# Substitutions in a minibinder against a GxxExxY protein

The target is a GxxExxY protein from a Planctomycetota bacterium.

Target sequence: MRDAFDVGIRIHRELGPGLYESVYEAVFCHEMNKLGYRLERQREVSIEWDGLKFEKAFRLDLLIDDCVIIEFKAVSEMHKLFARQILTYLKLTQKRLGAVMNFGMELFKDGFERVANGMPR

Starting binder sequence: MSDEDEESAELQLLQAEIAFLEGLLEFRKSQSREDASEEDREVLKSMLEKAAEAMKEAEEKLQ

All structures and binding changes described here are computed predictions, not laboratory measurements.

## 1. F20R

The binder is changed by F20R, and predicted binding is impaired. Phe20, on the binder's first helix, rests against the target's Phe54, whereas the arginine mutant cannot be placed reliably on the target. A flexible, charged side chain is probably a poor replacement in this pairing of aromatic rings. The starting sequence remains the working design.

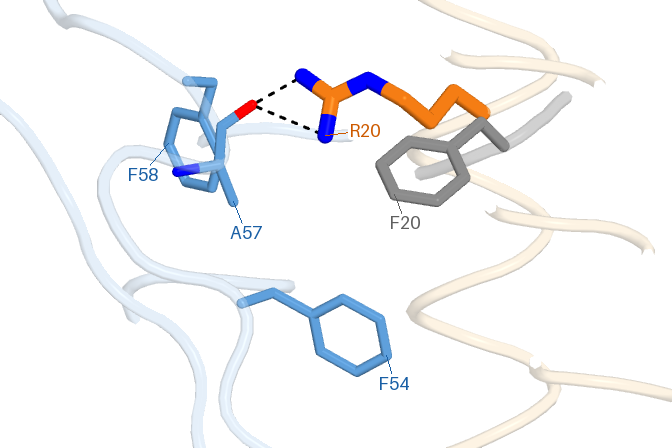
F20R beside the target's Phe54, Ala57 and Phe58, with the old side chain in gray, the new one in orange and target residues in blue. These views use one predicted model apiece and draw its polar contacts as dashes; the text goes by what most predictions agree on, which may be fewer bonds.

## 2. L11V and L14V

Carrying L11V and L14V, the binder is predicted to bind about as well as the working design. Both valines keep the leucines' partners on the target: His79 for position 11, and Leu81, Phe82 and Gln85 for position 14. The binder's Gln15 also settles against Leu81. Shorter hydrophobic side chains seem sufficient here, but the pair is not kept.

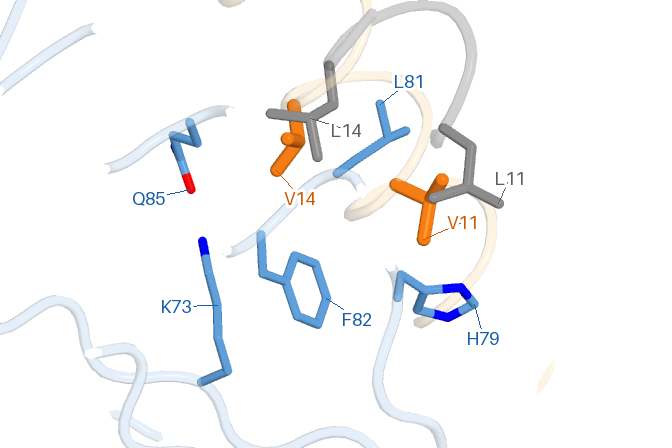
L11V and L14V near the target's His79, Leu81, Phe82 and Gln85.

## 3. Q15M and L21F

In the model, Q15M and L21F leave the binder far worse at binding, with no dependable bound structure. The binder's Gln15 only grazes the target's Leu81, but its Leu21 nestles among Phe58, Thr88, Tyr89 and Leu92. A rigid ring may not fit that largely hydrophobic pocket, although the two substitutions cannot be judged separately. Both are dropped.

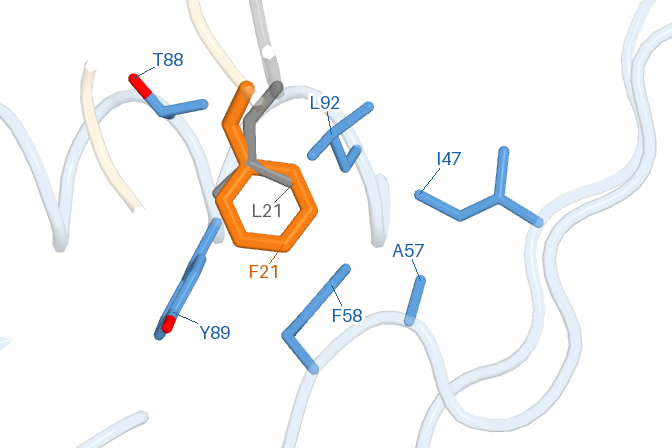
L21F among the target's Phe58, Thr88, Tyr89 and Leu92.

## 4. L14W and L24R

The mutant with L14W and L24R is expected to bind far less tightly than the working design, and its placement is uncertain. Tryptophan adds considerable bulk where the binder's Leu14 meets the target's Leu81, Phe82 and Gln85. Arginine brings a charge to the target's nonpolar Ile47, Trp49 and Phe54, previously covered by Leu24. Either could explain the loss, and neither is retained.

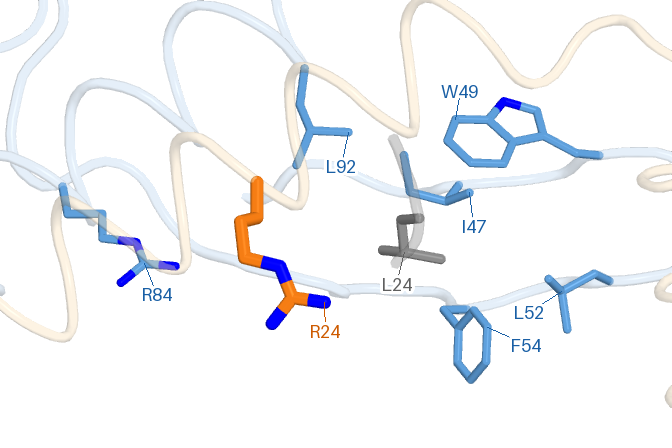
L24R near the target's Ile47, Trp49 and Phe54, with the mutant laid onto the earlier design's pose.

## 5. F20K, L24V, L25F and E49Q

Introduced together, F20K, L24V, L25F and E49Q are a large setback for predicted binding. No convincing complex emerges, so the mutant is discarded. The binder's Phe20 and Leu24 both lie against the target's Phe54, and Leu25 lies against Lys91 and Leu92, while Glu49 on the second helix is peripheral. Adding a charge, shortening one leucine and enlarging another may disrupt this continuous hydrophobic face.

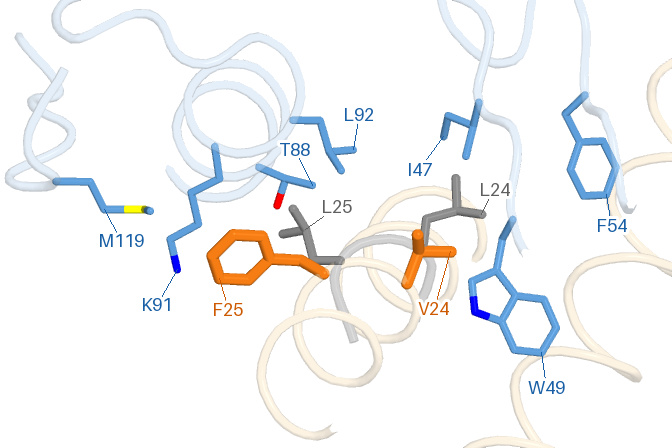
L24V and L25F near the target's Ile47, Trp49, Phe54, Lys91 and Leu92.

## 6. L11Y, E17M, L21R and E49K

With L11Y, E17M, L21R and E49K in place, the binder is predicted to fall far short of the working design, and the model cannot seat it reliably. Methionine gives up the hydrogen bond from the binder's Glu17 to the target's Tyr89, and arginine puts a charge into the pocket that held Leu21. These are plausible causes, though the changes beside the target's His79 and Phe54, at binder positions 11 and 49, may contribute. The set is not kept.

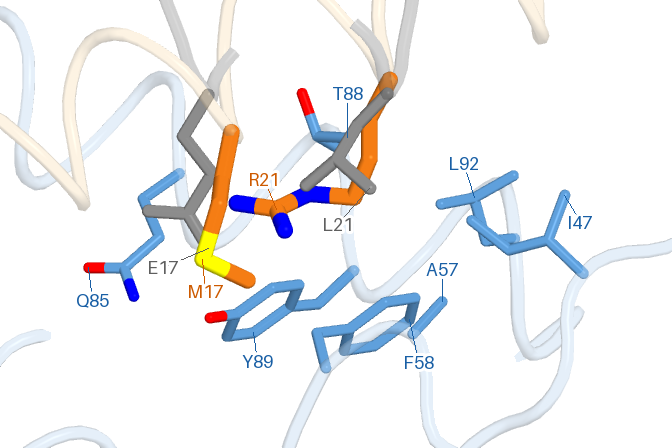
L21R and E17M near the target's Phe58, Thr88, Tyr89 and Leu92.

## 7. I18W

The binder is changed by I18W, and predicted binding drops sharply. Its Ile18 fits against Leu81, Arg84 and Gln85 on a target helix, but the tryptophan mutant has no trustworthy bound position. The large indole ring probably finds too little room between the helices. Ile18 stays.

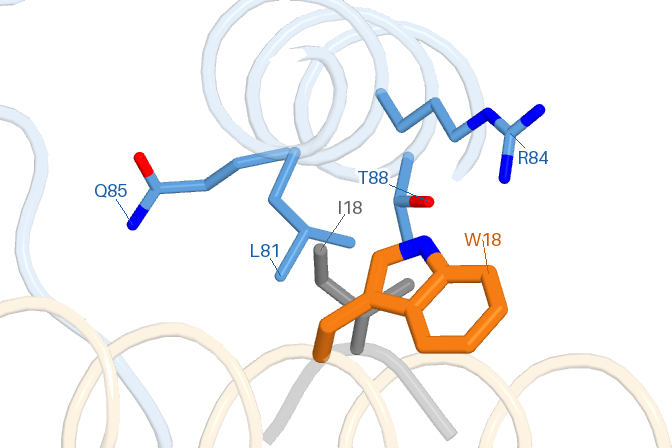
I18W beside the target's Leu81, Arg84, Gln85 and Thr88.

## 8. L11A and L25E

Carrying L11A and L25E, the binder forms a weaker predicted interaction than the working design, with uncertain geometry. Alanine offers the target's His79 less surface than Leu11 does. Glutamate might seem a good partner for the target's Lys91, but it replaces a leucine that also covers Leu92. Lost hydrophobic contact at either site may be responsible, and both leucines stay.

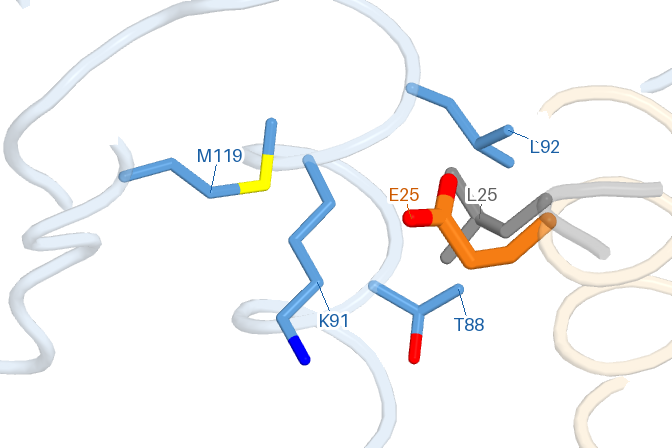
L25E near the target's Thr88, Lys91, Leu92 and Met119.

## 9. E6R

In the model, E6R appears to leave the binder better at binding. Neither glutamate nor arginine at this position, early in the first helix, touches the target consistently. The only new contact is between the binder's Gln15 and the target's Leu81, so the contacts offer little explanation. This mutant becomes the working design.

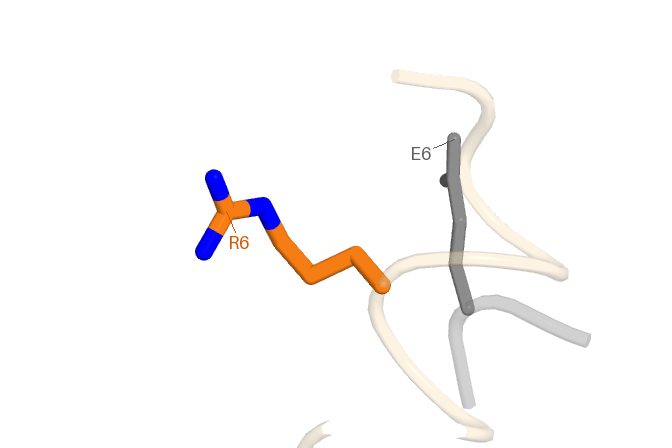
E6R, with the old binder laid onto the new pose and no target residue close enough to draw.

## 10. L14V, I18V, L24F and R41K

The mutant with L14V, I18V, L24F and R41K is expected to bind more tightly than the working design. The two valines preserve their predecessors' contacts along the target helix around Leu81 and Gln85. Phe24 retains the target's Ile47, Trp49, Phe54 and Leu92 and also reaches Glu48, suggesting that a ring suits this broad hydrophobic patch.

Elsewhere, the binder's Glu7 gains hydrogen bonds to the target's Ser76. There are apparent costs too: position 41 loses its salt bridge to the target's Asp50, the binder's Arg28 loses a hydrogen bond to the target's Lys91 backbone, and its Glu10 approaches the target's like-charged Glu21. No single substitution can take the credit, and all four are carried forward.

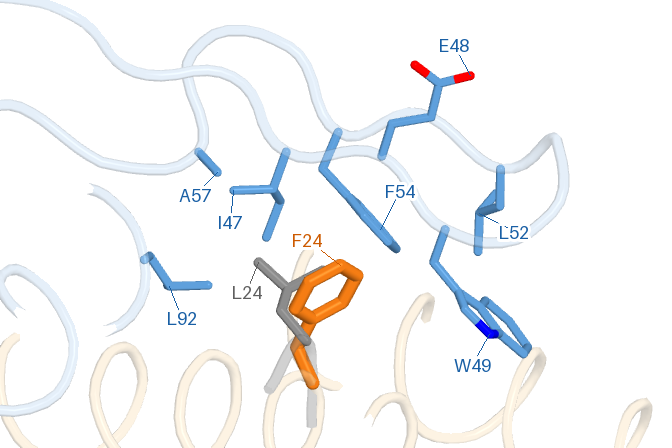
L24F among the target's Ile47, Glu48, Trp49, Phe54 and Leu92.

## 11. L21A and E22D

Introduced into this binder, L21A and E22D are a major setback for predicted binding, leaving no credible complex. Alanine would leave the pocket around the target's Phe58 and Tyr89 mostly empty. Aspartate keeps the charge of the binder's Glu22 but may be too short for its salt bridge to the target's Arg84. Both are rejected.

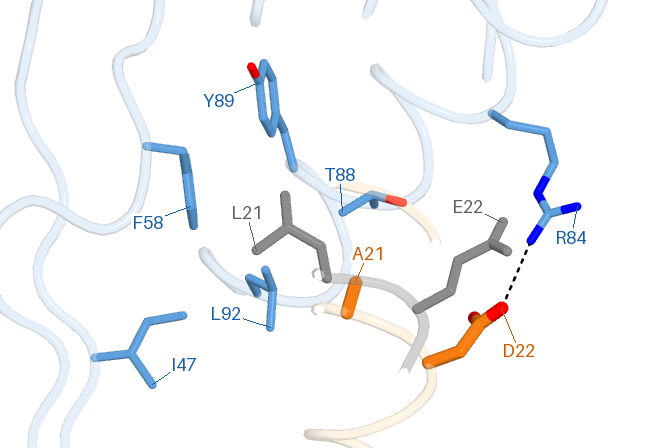
L21A and E22D near the target's Phe58, Arg84, Thr88, Tyr89 and Leu92.

## 12. F27Y and L48M

With F27Y and L48M in place, the binder underperforms the working design in the prediction. Tyr27 adds a hydrogen bond to its existing contact with the target's Trp49, and Met48 engages Trp49 and Phe54, where leucine only brushed Phe54. However, the binder's Phe24 and Ala52 both lose contact with Phe54. The new interactions may displace more useful ones, and the pair is dropped.

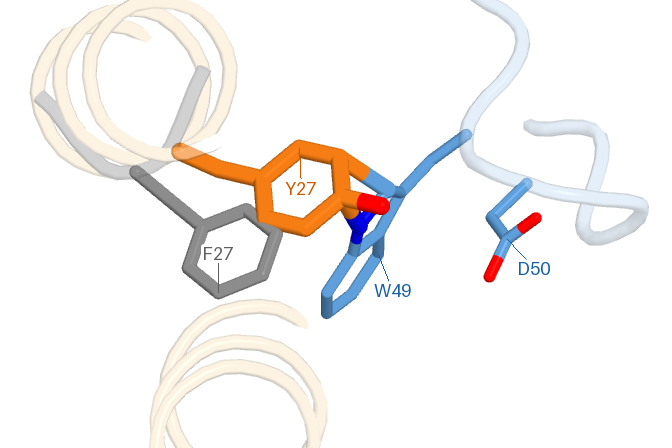
F27Y beside the target's Trp49 and Asp50.

## 13. D3R and A52F

The binder is changed by D3R and A52F, and predicted binding is enhanced. Arg3 forms a hydrogen bond to the backbone of the target's Gly18, where aspartate had no lasting partner. On the second helix, Phe52 keeps alanine's contact with the target's Phe54 and extends to Ala57. The binder's Lys56 also gains a hydrogen bond to the backbone of the target's own Lys56. Added reach at either site could help, and both substitutions join the working design.

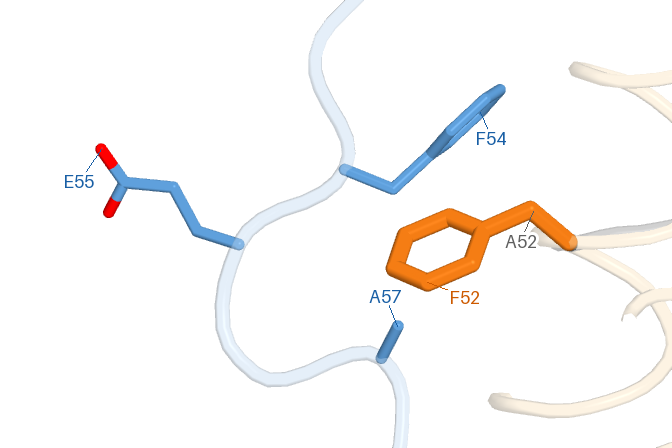
A52F beside the target's Phe54, Glu55 and Ala57.

## 14. E10Y and L11F

Carrying E10Y and L11F, the binder roughly matches the working design in predicted binding. Tyr10 removes the negative charge near the target's Glu21, forms a hydrogen bond to Lys73 and lies against Val75 and Phe82. Phe11 touches the target's Leu81 as well as His79. Why these extra contacts bring no gain is unclear, and the mutant is not adopted.

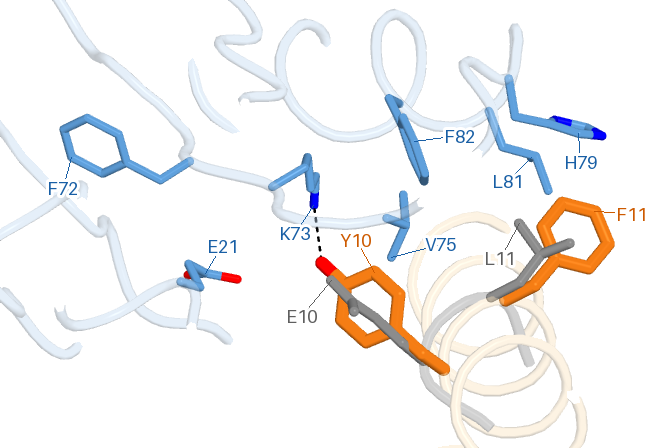
E10Y and L11F near the target's Glu21, Lys73, Val75, His79, Leu81 and Phe82.

## 15. S32L

In the model, S32L leaves the binder no better or worse at binding. Serine has no steady partner, while leucine reaches the target's Trp49. Several binder residues already touch that ring, so another may add little. Ser32 stays.

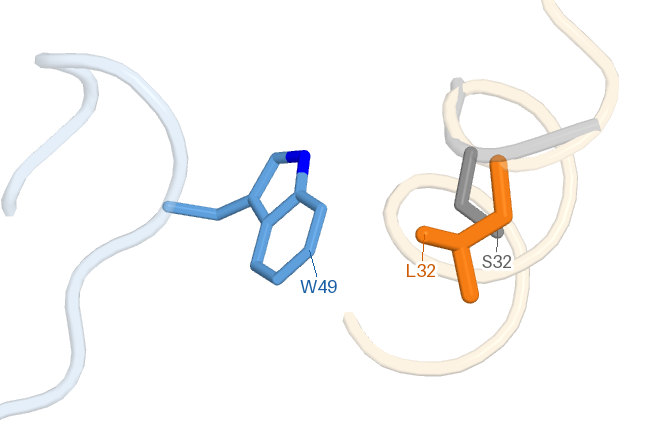
S32L beside the target's Trp49.

## 16. F20L, L21V, E22D and R28M

The mutant with F20L, L21V, E22D and R28M is expected to bind far less tightly than the working design, and its bound structure is unreliable. The first three shrink side chains that meet the target's Phe54, its Phe58 pocket and its Arg84, respectively. The fourth replaces an arginine lying against the target's Trp49. Chemically conservative changes may still lose necessary reach, and none is kept.

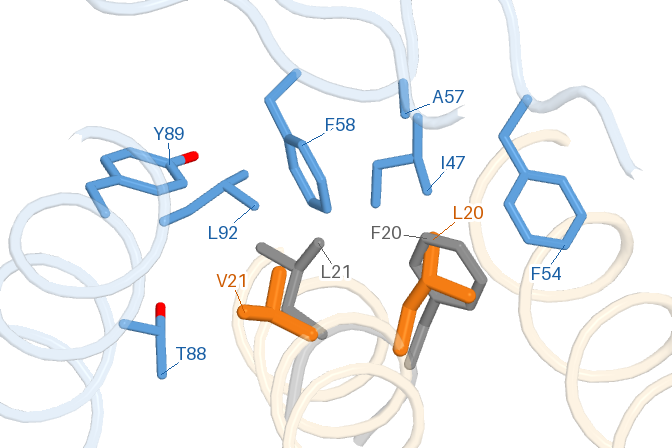
L21V and F20L near the target's Ile47, Phe54, Phe58, Tyr89 and Leu92.

## 17. E10K, E17F, F20I and E22W

Introduced together, E10K, E17F, F20I and E22W are a severe setback for predicted binding, with no well-defined complex. Lys10 could in principle complement the target's Glu21. However, the binder gives up Glu17's hydrogen bonds to Gln85 and Tyr89, Phe20's ring against Ile47 and Phe54, and Glu22's salt bridge to Arg84. These losses probably outweigh any benefit, and the mutant is discarded.

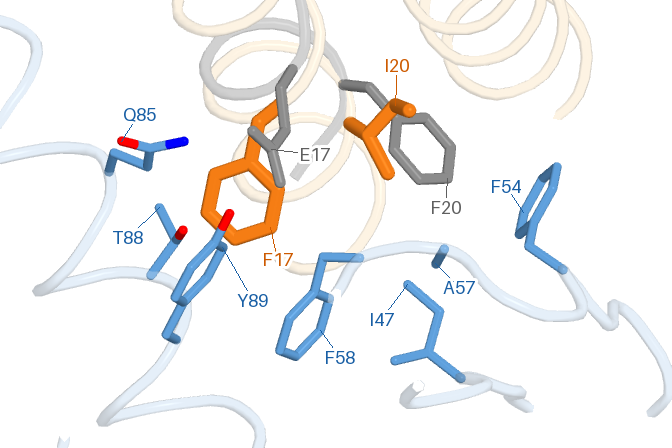
E17F and F20I near the target's Ile47, Phe54, Gln85 and Tyr89, with the mutant laid onto the earlier design's pose.

## 18. E10V and E49K

With E10V and E49K in place, the binder is predicted to outperform the working design. Val10 only skims the target's Val75, but it removes the negative charge near Glu21. Lys49 lies against the target's Leu52, whereas glutamate touched Phe54, and the binder's Lys45 gains a salt bridge to the target's Asp50.

Better charge matching is plausible, although removing Glu10 brought no net gain in mutant 14. Lys49 also appeared in mutant 6, where other changes may have masked its effect. Both substitutions are carried forward.

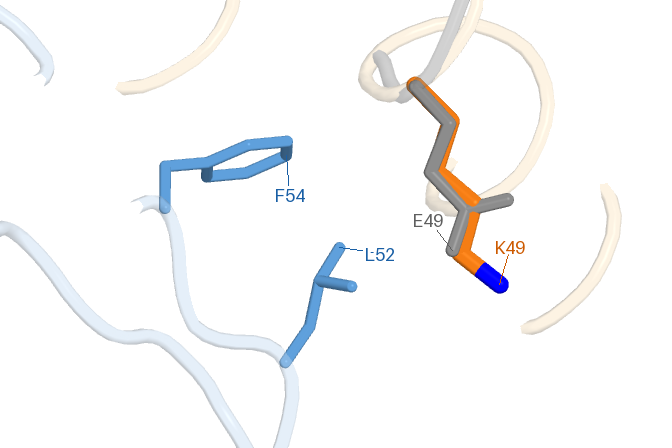
E49K beside the target's Leu52 and Phe54.

## 19. F24G

The binder is changed by F24G, and predicted binding is impaired. Phe24 spans the target's Ile47, Glu48, Trp49, Phe54 and Leu92, while glycine only just reaches Trp49. The binder's Phe20 picks up Trp49, and its Phe27 and Gln31 meet Asp50, with Gln31 leaving Trp49. These shifts apparently cannot replace the missing ring, and glycine may also loosen the helix. Phe24 stays.

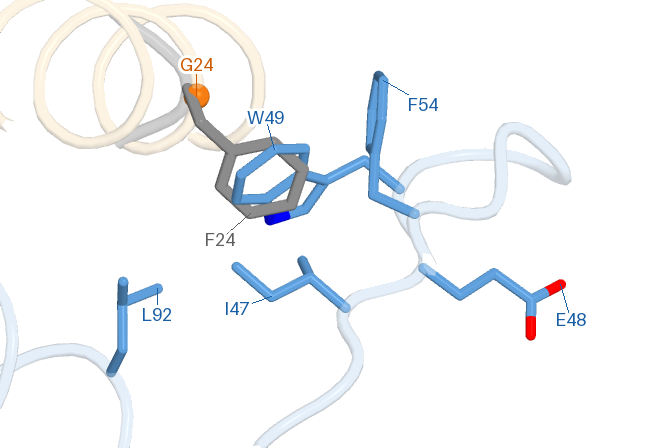
F24G near the target's Ile47, Glu48, Trp49, Phe54 and Leu92.

## What the predictions favor

The best design is mutant 18, which carries D3R, E6R, E10V, L14V, I18V, L24F, R41K, E49K and A52F. It is predicted to bind far better than the starting binder, and its interface is modelled with confidence.

Final binder sequence: MSREDRESAVLQLVQAEVAFLEGFLEFRKSQSREDASEEDKEVLKSMLKKAFEAMKEAEEKLQ

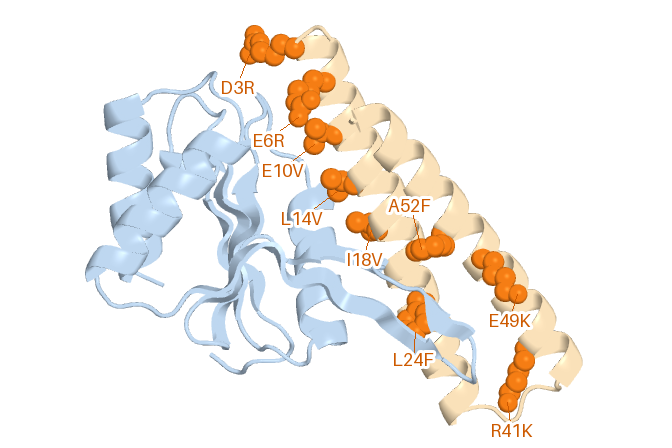
The final complex, with the target in pale blue, the binder in pale orange and side chains that differ from the start as orange spheres.

The predictions favor a hydrophobic face on the binder's first helix. Phe20 and Phe24 cover the target patch formed by Ile47, Trp49 and Phe54, and each does better than the lone replacement tried for it. Leu21 occupies the pocket of Phe58, Thr88, Tyr89 and Leu92, with the binder's Leu25 alongside. Every mutant altering either leucine fares worse, though always with other substitutions present. Binder positions 14 and 18 suit compact aliphatic side chains, such as valine, against the target's Leu81 and Gln85.

Polar contacts border this face. The favored design keeps Glu17 for the target's Gln85 and Tyr89, Glu22 for Arg84, and Glu7 for Ser76. On the binder's second helix, Lys41 and Lys45 pair with the target's Asp50, while Phe52 adds a ring against Phe54. Replacing the binder's acidic residues at positions 3, 6, 10 and 49 accompanies predicted gains, but only E6R is tested alone.

The predictions argue against charges in the hydrophobic face, tryptophan at binder position 18 and probably 14, and loss of bulk at position 24 and probably 21. Extra contacts at the margins, such as those of Tyr10 or Leu32, need not improve predicted binding, and additions that disturb the packing around the target's Phe54 may weaken it.